The target is a DUF6869 domain-containing protein from Rhodanobacteraceae, and the sequence used here may be one domain of it. Its site is a largely helical surface of aromatic, aliphatic and polar side chains, which a nanobody meets with its three binding loops, CDR1, CDR2 and CDR3.

Target sequence: MNAASDIDIAKAWVVVHKAEMDSEVRDANFWAYMSLDELRESNLERYWKVINEIWRLDDSDLILSNLAAGPIEDLLVSAGNIFIERIEVNTKVDERFRVMLGMVWKDDMPDDIWERVERAS

Starting nanobody: EVQLVESGGGVVQPGGSLRLSCAASGSPISSYYLYWYRQAAGIERELIATIVISGGTDYVDSVKGRFTISRDNSENTMYLQMNSLRAEDTGLYYCAAYRYFLGVLLSYWGQGTLVTVSS

All structures and outcomes here are computed rather than measured, and real binding may differ. Residues are numbered sequentially along each chain, without an antibody numbering scheme. Each variant makes one substitution in the incumbent, the best design so far, and only improvements are carried forward.

The first variant changes G to E at position 103 in CDR3, where the glycine backbone forms a hydrogen bond with target N66. Against the incumbent, it is predicted to be worse. It has no reliably modelled pose, but a charged side chain may be hard to accommodate where the backbone comes so close to the target.

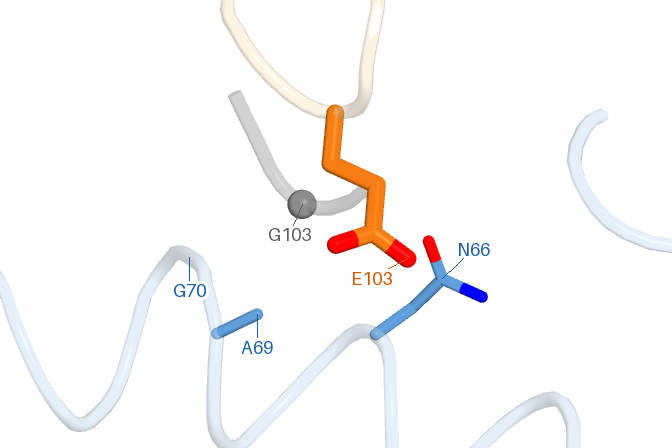
G to E at position 103, with the old residue in gray, the new one in orange and target N66, A69 and G70 in blue. Throughout, dashed lines are the polar contacts of just the one model drawn; the description keeps to bonds found in a majority of the models.

In CDR1, Y to F at position 33 alters a tyrosine that hydrogen-bonds to target D27 and rests against D27 and F30. Placed in the incumbent, the substitution shifts predicted binding unfavorably. The new contacts are uncertain, but phenylalanine lacks only the hydroxyl, which points to the bond with D27 as the loss.

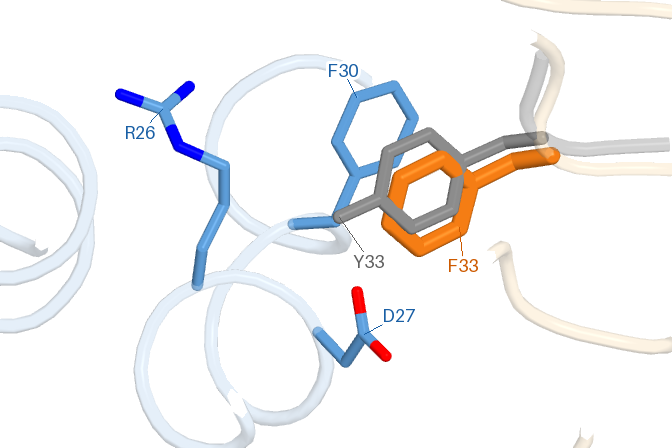
Y to F at binder position 33, beside target R26, D27 and F30.

Y to V at position 98 replaces a CDR3 ring that lies against target F30 and M34. In silico, this should lower affinity. No dependable pose emerges, though valine is plausibly too short to cover these hydrophobic residues.

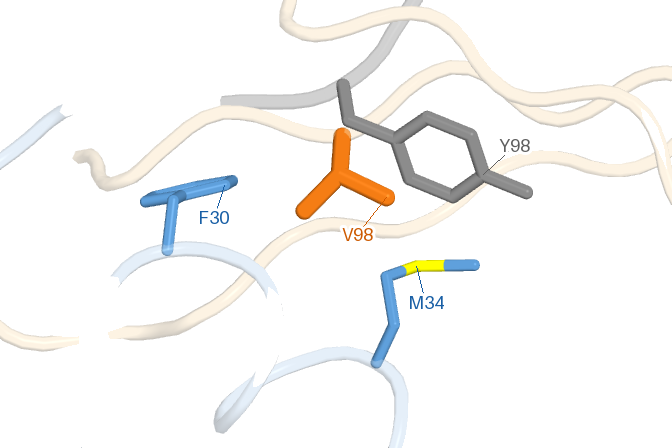
Y to V at position 98, with target F30 and M34.

L to T at position 105 changes a CDR3 leucine nestled among target F30, Y33, M34 and D37. The computed result is worse than the incumbent. The placement of threonine is unresolved, but a smaller, more polar side chain probably fills this mostly nonpolar patch less well.

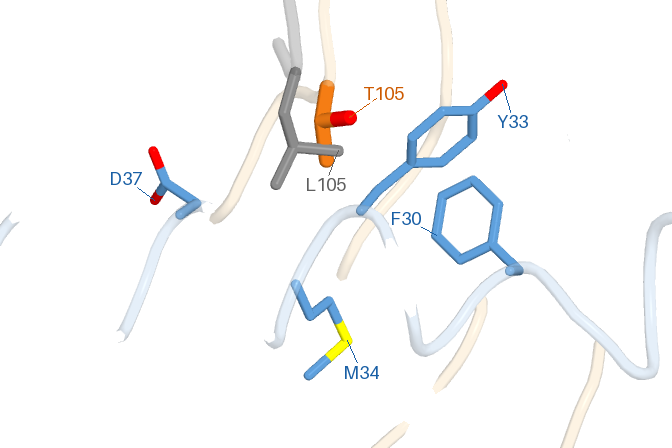
L to T at position 105, among target F30, Y33, M34 and D37.

G to S at position 103 adds a small side chain to the residue whose backbone bonds to target N66. In the incumbent, it moves modelled binding in an unfavorable direction. The pose is uncertain, yet a penalty for serine as well as glutamate argues against charge alone. The loop may need the compactness of glycine or its unusual backbone freedom.

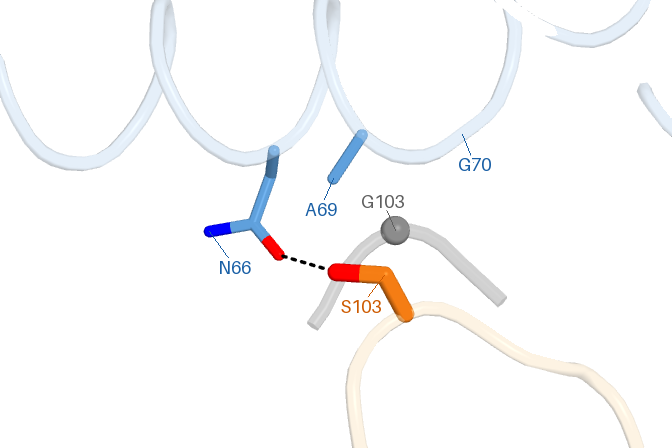
G to S at position 103, near target N66, A69 and G70.

In CDR2, V to N at position 52 replaces a valine that leans on target D27. By computation, affinity should fall. Asparagine could in principle donate a hydrogen bond to aspartate, but no trustworthy pose shows one. The branched, nonpolar shape of valine may simply fit better.

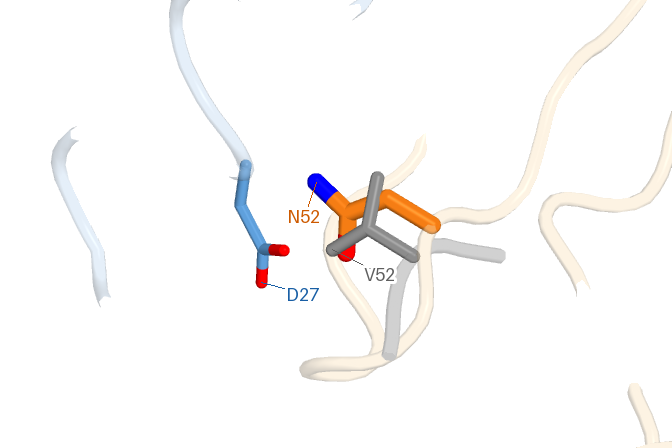
V to N at position 52, next to target D27.

Y to M at binder position 33 exchanges the tyrosine that bonds to target D27 and touches F30 for a flexible thioether. Relative to the incumbent, the prediction is far worse. Methionine cannot be placed with confidence. Since the penalty exceeds that for phenylalanine, the ring seems to contribute along with the hydroxyl.

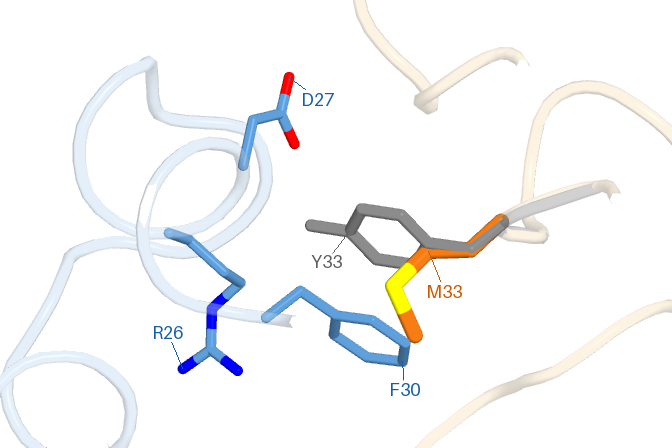
Y to M at binder position 33, laid onto the earlier design's pose, with target R26, D27 and F30.

Y to I at position 100 replaces a CDR3 tyrosine that hydrogen-bonds to target H17 and N66 and lies against target H17 and Y33. Introduced into the incumbent, it shifts predicted binding favorably. Isoleucine gives up both bonds and settles against target F30 and Y33. A compact hydrophobic fit to these rings appears to be worth more than the polar contacts, which must compete with water. This variant becomes the incumbent.

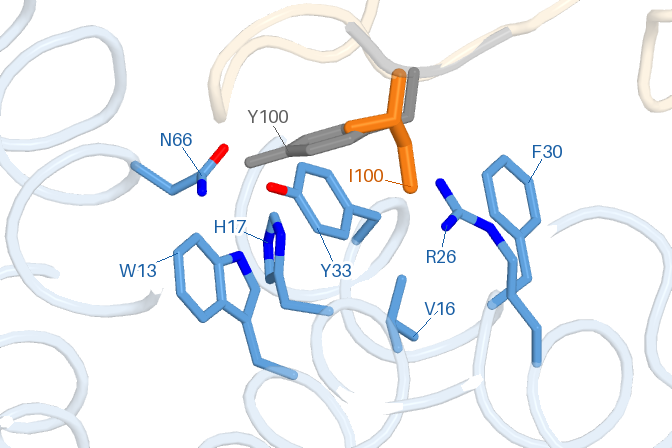
Y to I at position 100, with surrounding target residues including H17, F30, Y33 and N66.

G to N at position 103 puts an amide side chain at the backbone contact with target N66. In silico, this should sharply lower affinity. The calculation yields no reliable arrangement, and crowding or distortion of the loop is a likely cause.

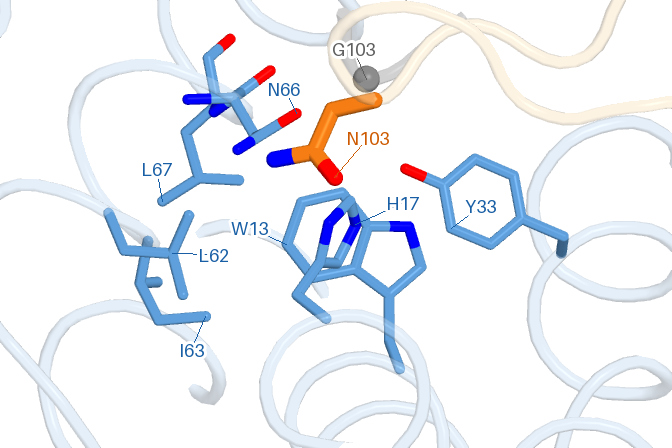
G to N at position 103, laid onto the earlier design's pose, near target residues including H17, Y33, I63 and N66.

I to H at position 53 changes a CDR2 isoleucine that touches target D22 in the incumbent. The variant is predicted to be the worse of the two. Histidine forms a hydrogen bond to target D27 in place of the D22 contact. The contacts alone do not explain why this trade is unfavorable.

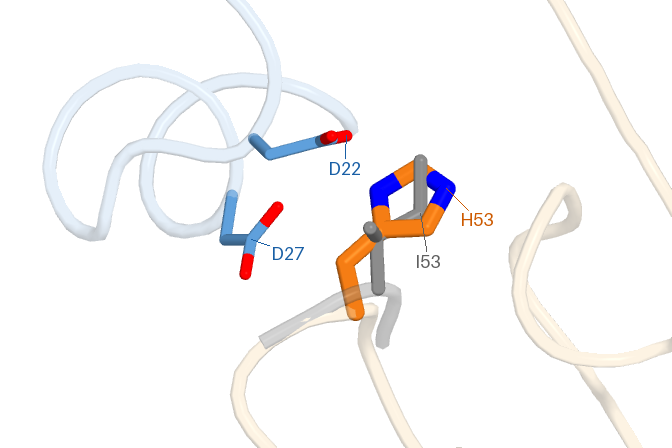
I to H at position 53, with target D22 and D27.

S to D at position 54 alters a CDR2 serine that hydrogen-bonds to target D27 through both backbone and side chain. Set into the incumbent, it shifts modelled binding strongly for the worse. Its contacts are undetermined, but it swaps a hydrogen-bond donor for a carboxylate that D27 would be expected to repel.

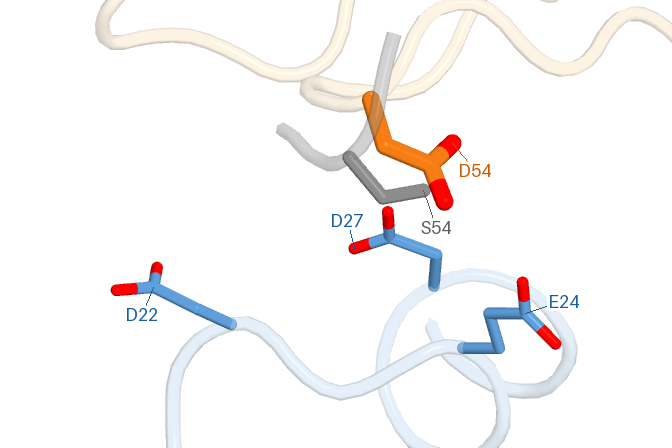
S to D at position 54, near target D22, E24 and D27.

S to R at position 54 gives the opposite charge to the same partner of target D27. Computed affinity drops steeply, and no credible pose results. With both charges disfavored, the position probably depends on the small size and close hydrogen-bond geometry of serine.

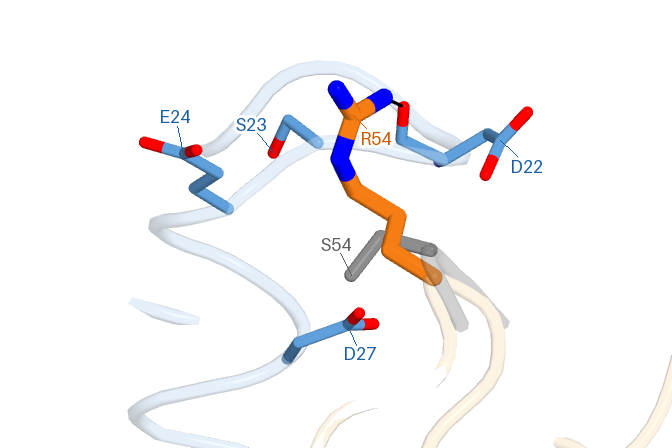
S to R at position 54, near target D22, S23, E24 and D27.

I to T at position 100 replaces the isoleucine lying against target F30 and Y33. Compared with the incumbent, it is predicted to be worse. Although the pose is unsettled, threonine keeps the branching while losing nonpolar surface, which supports hydrophobic packing as the advantage of isoleucine.

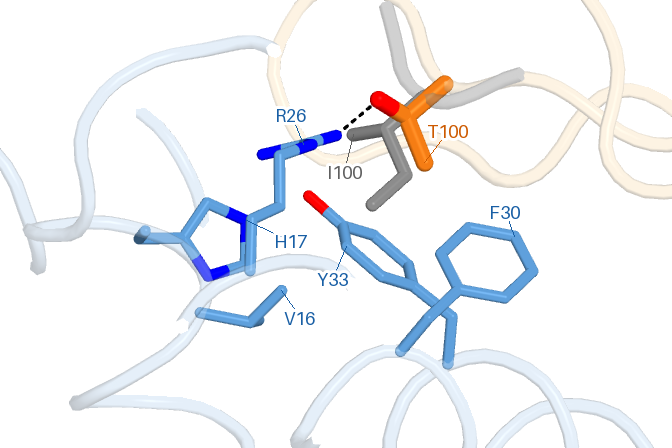
I to T at position 100, with target V16, H17, R26, F30 and Y33.

V to R at position 104 changes a CDR3 valine that only grazes target Y33, A69 and G70. Placed in the incumbent, it moves predicted binding in a favorable direction. Arginine forms salt bridges with target E73, D74 and D107 and lies along D74. Its length and charge apparently recruit an acidic cluster at little cost in existing contacts. R104 is carried forward with I100.

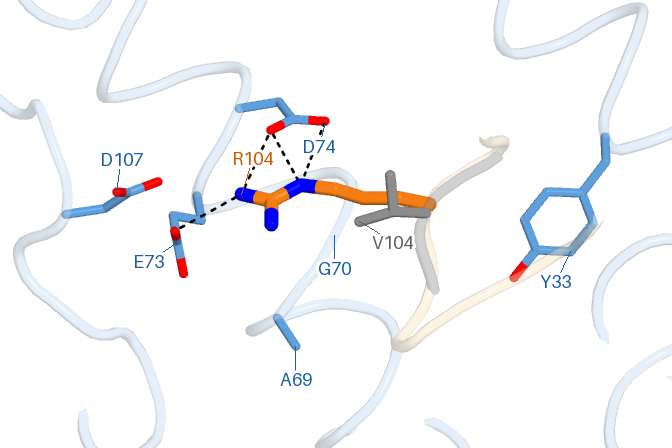
V to R at position 104, with target Y33, A69, G70, E73, D74 and D107.

Y to H at binder position 33 substitutes a smaller, polar ring for the tyrosine that engages target D27 and F30. In silico, this should greatly lower affinity. The new contacts cannot be assigned, but histidine probably matches neither the reach of the hydroxyl nor the packing of the larger ring.

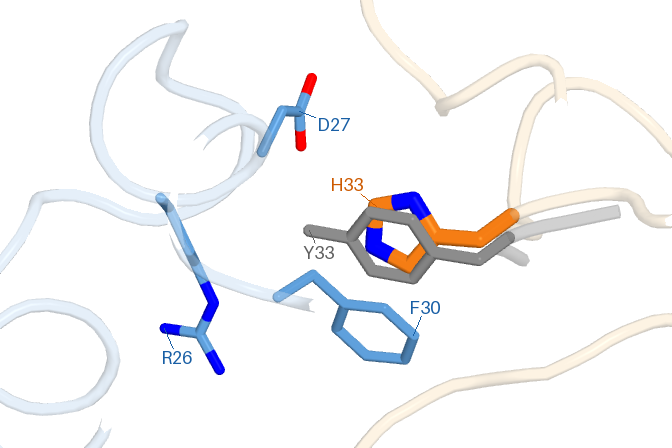
Y to H at binder position 33, beside target R26, D27 and F30.

S to K at binder position 107 replaces a CDR3 serine that has no persistent contact with the target. Against the incumbent, the computed result is better. Lysine forms a salt bridge with target D37, and elsewhere binder Y33 gains a hydrogen bond to target R26. The added charge pair is the likeliest reason, though the distant bond may help. K107 joins the incumbent.

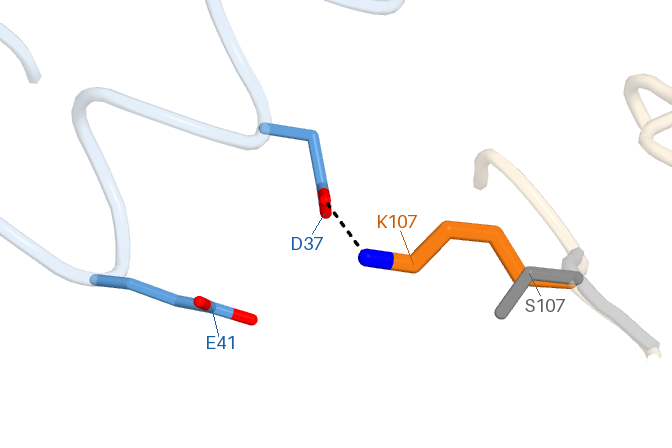
S to K at binder position 107, near target D37 and E41.

G to N at position 103 is now made alongside R104 and K107, with the glycine backbone still bonded to target N66. In this incumbent, it shifts predicted binding very unfavorably. Again there is no well-defined pose, so the added salt bridges do not seem to offset the disturbance.

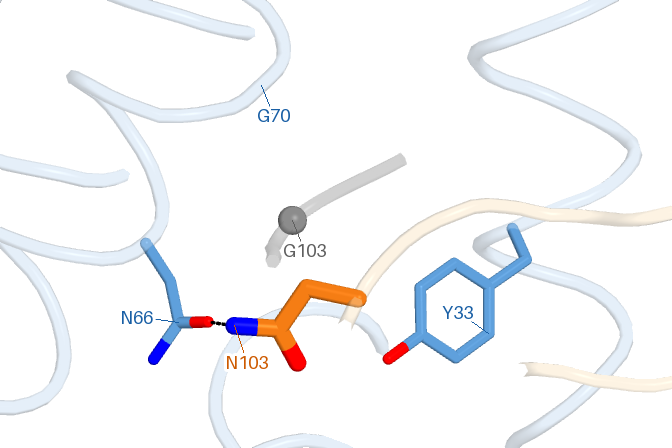
G to N at position 103, with target Y33, N66 and G70.

L to F at position 102 changes a CDR3 residue whose backbone hydrogen-bonds to the backbone of target G70. By computation, affinity should stay about the same. Phenylalanine keeps that bond, as might be expected of a contact that does not use the side chain. The incumbent retains leucine.

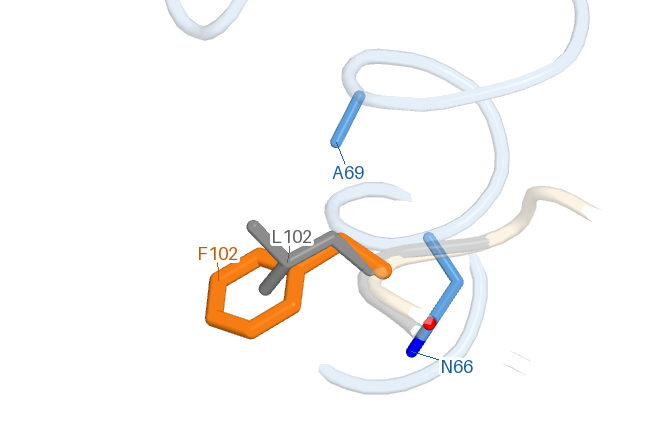
L to F at position 102, near target N66 and A69.

G to H at position 103 places a ring on the residue whose backbone meets target N66. Relative to the incumbent, it is predicted to be far worse. Its geometry is uncertain, but the result fits a loop that has no room for a side chain here or needs a conformation that favors glycine.

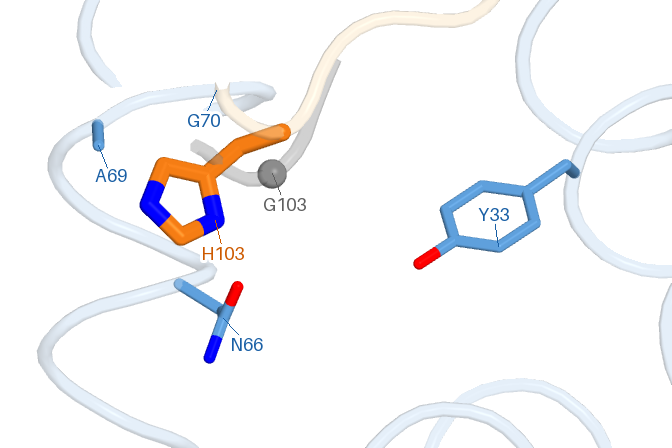
G to H at position 103, with target Y33, N66, A69 and G70.

The best design overall combines Y to I at position 100, V to R at position 104 and S to K at position 107, all in CDR3. It is predicted to be far better than the starting nanobody, and its interface is modelled with moderate confidence.

Final nanobody: EVQLVESGGGVVQPGGSLRLSCAASGSPISSYYLYWYRQAAGIERELIATIVISGGTDYVDSVKGRFTISRDNSENTMYLQMNSLRAEDTGLYYCAAYRIFLGRLLKYWGQGTLVTVSS

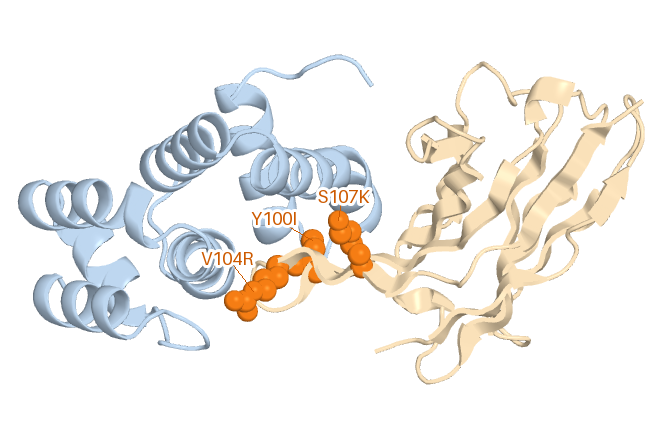
The whole final complex, with the target in pale blue, the binder in pale orange and the side chains that differ from the start as orange spheres.

The predictions favor a binder that covers the hydrophobic patch of target F30, Y33 and M34 with ample nonpolar surface. Binder I100, L105 and Y98 supply it, and binder Y35 also touches target M34, although no variant tests it. Beside this patch, long basic side chains are favored where the binder otherwise makes little contact: R104 for target E73, D74 and D107, and K107 for target D37.

Around target D27, fit appears to matter more than complementary charge. The preferred binder residues are tyrosine at 33, with both ring and hydroxyl, branched aliphatic residues at 52 and 53, and serine at 54. Near target N66 and G70 the binder's backbone makes the hydrogen bonds, and position 102 accepts leucine or phenylalanine while position 103 favors glycine over every alternative tried. The predictions advise against adding a side chain at 103, putting either charge at 54, replacing the tyrosine at 33, or trading the residues over the hydrophobic patch for smaller or more polar ones.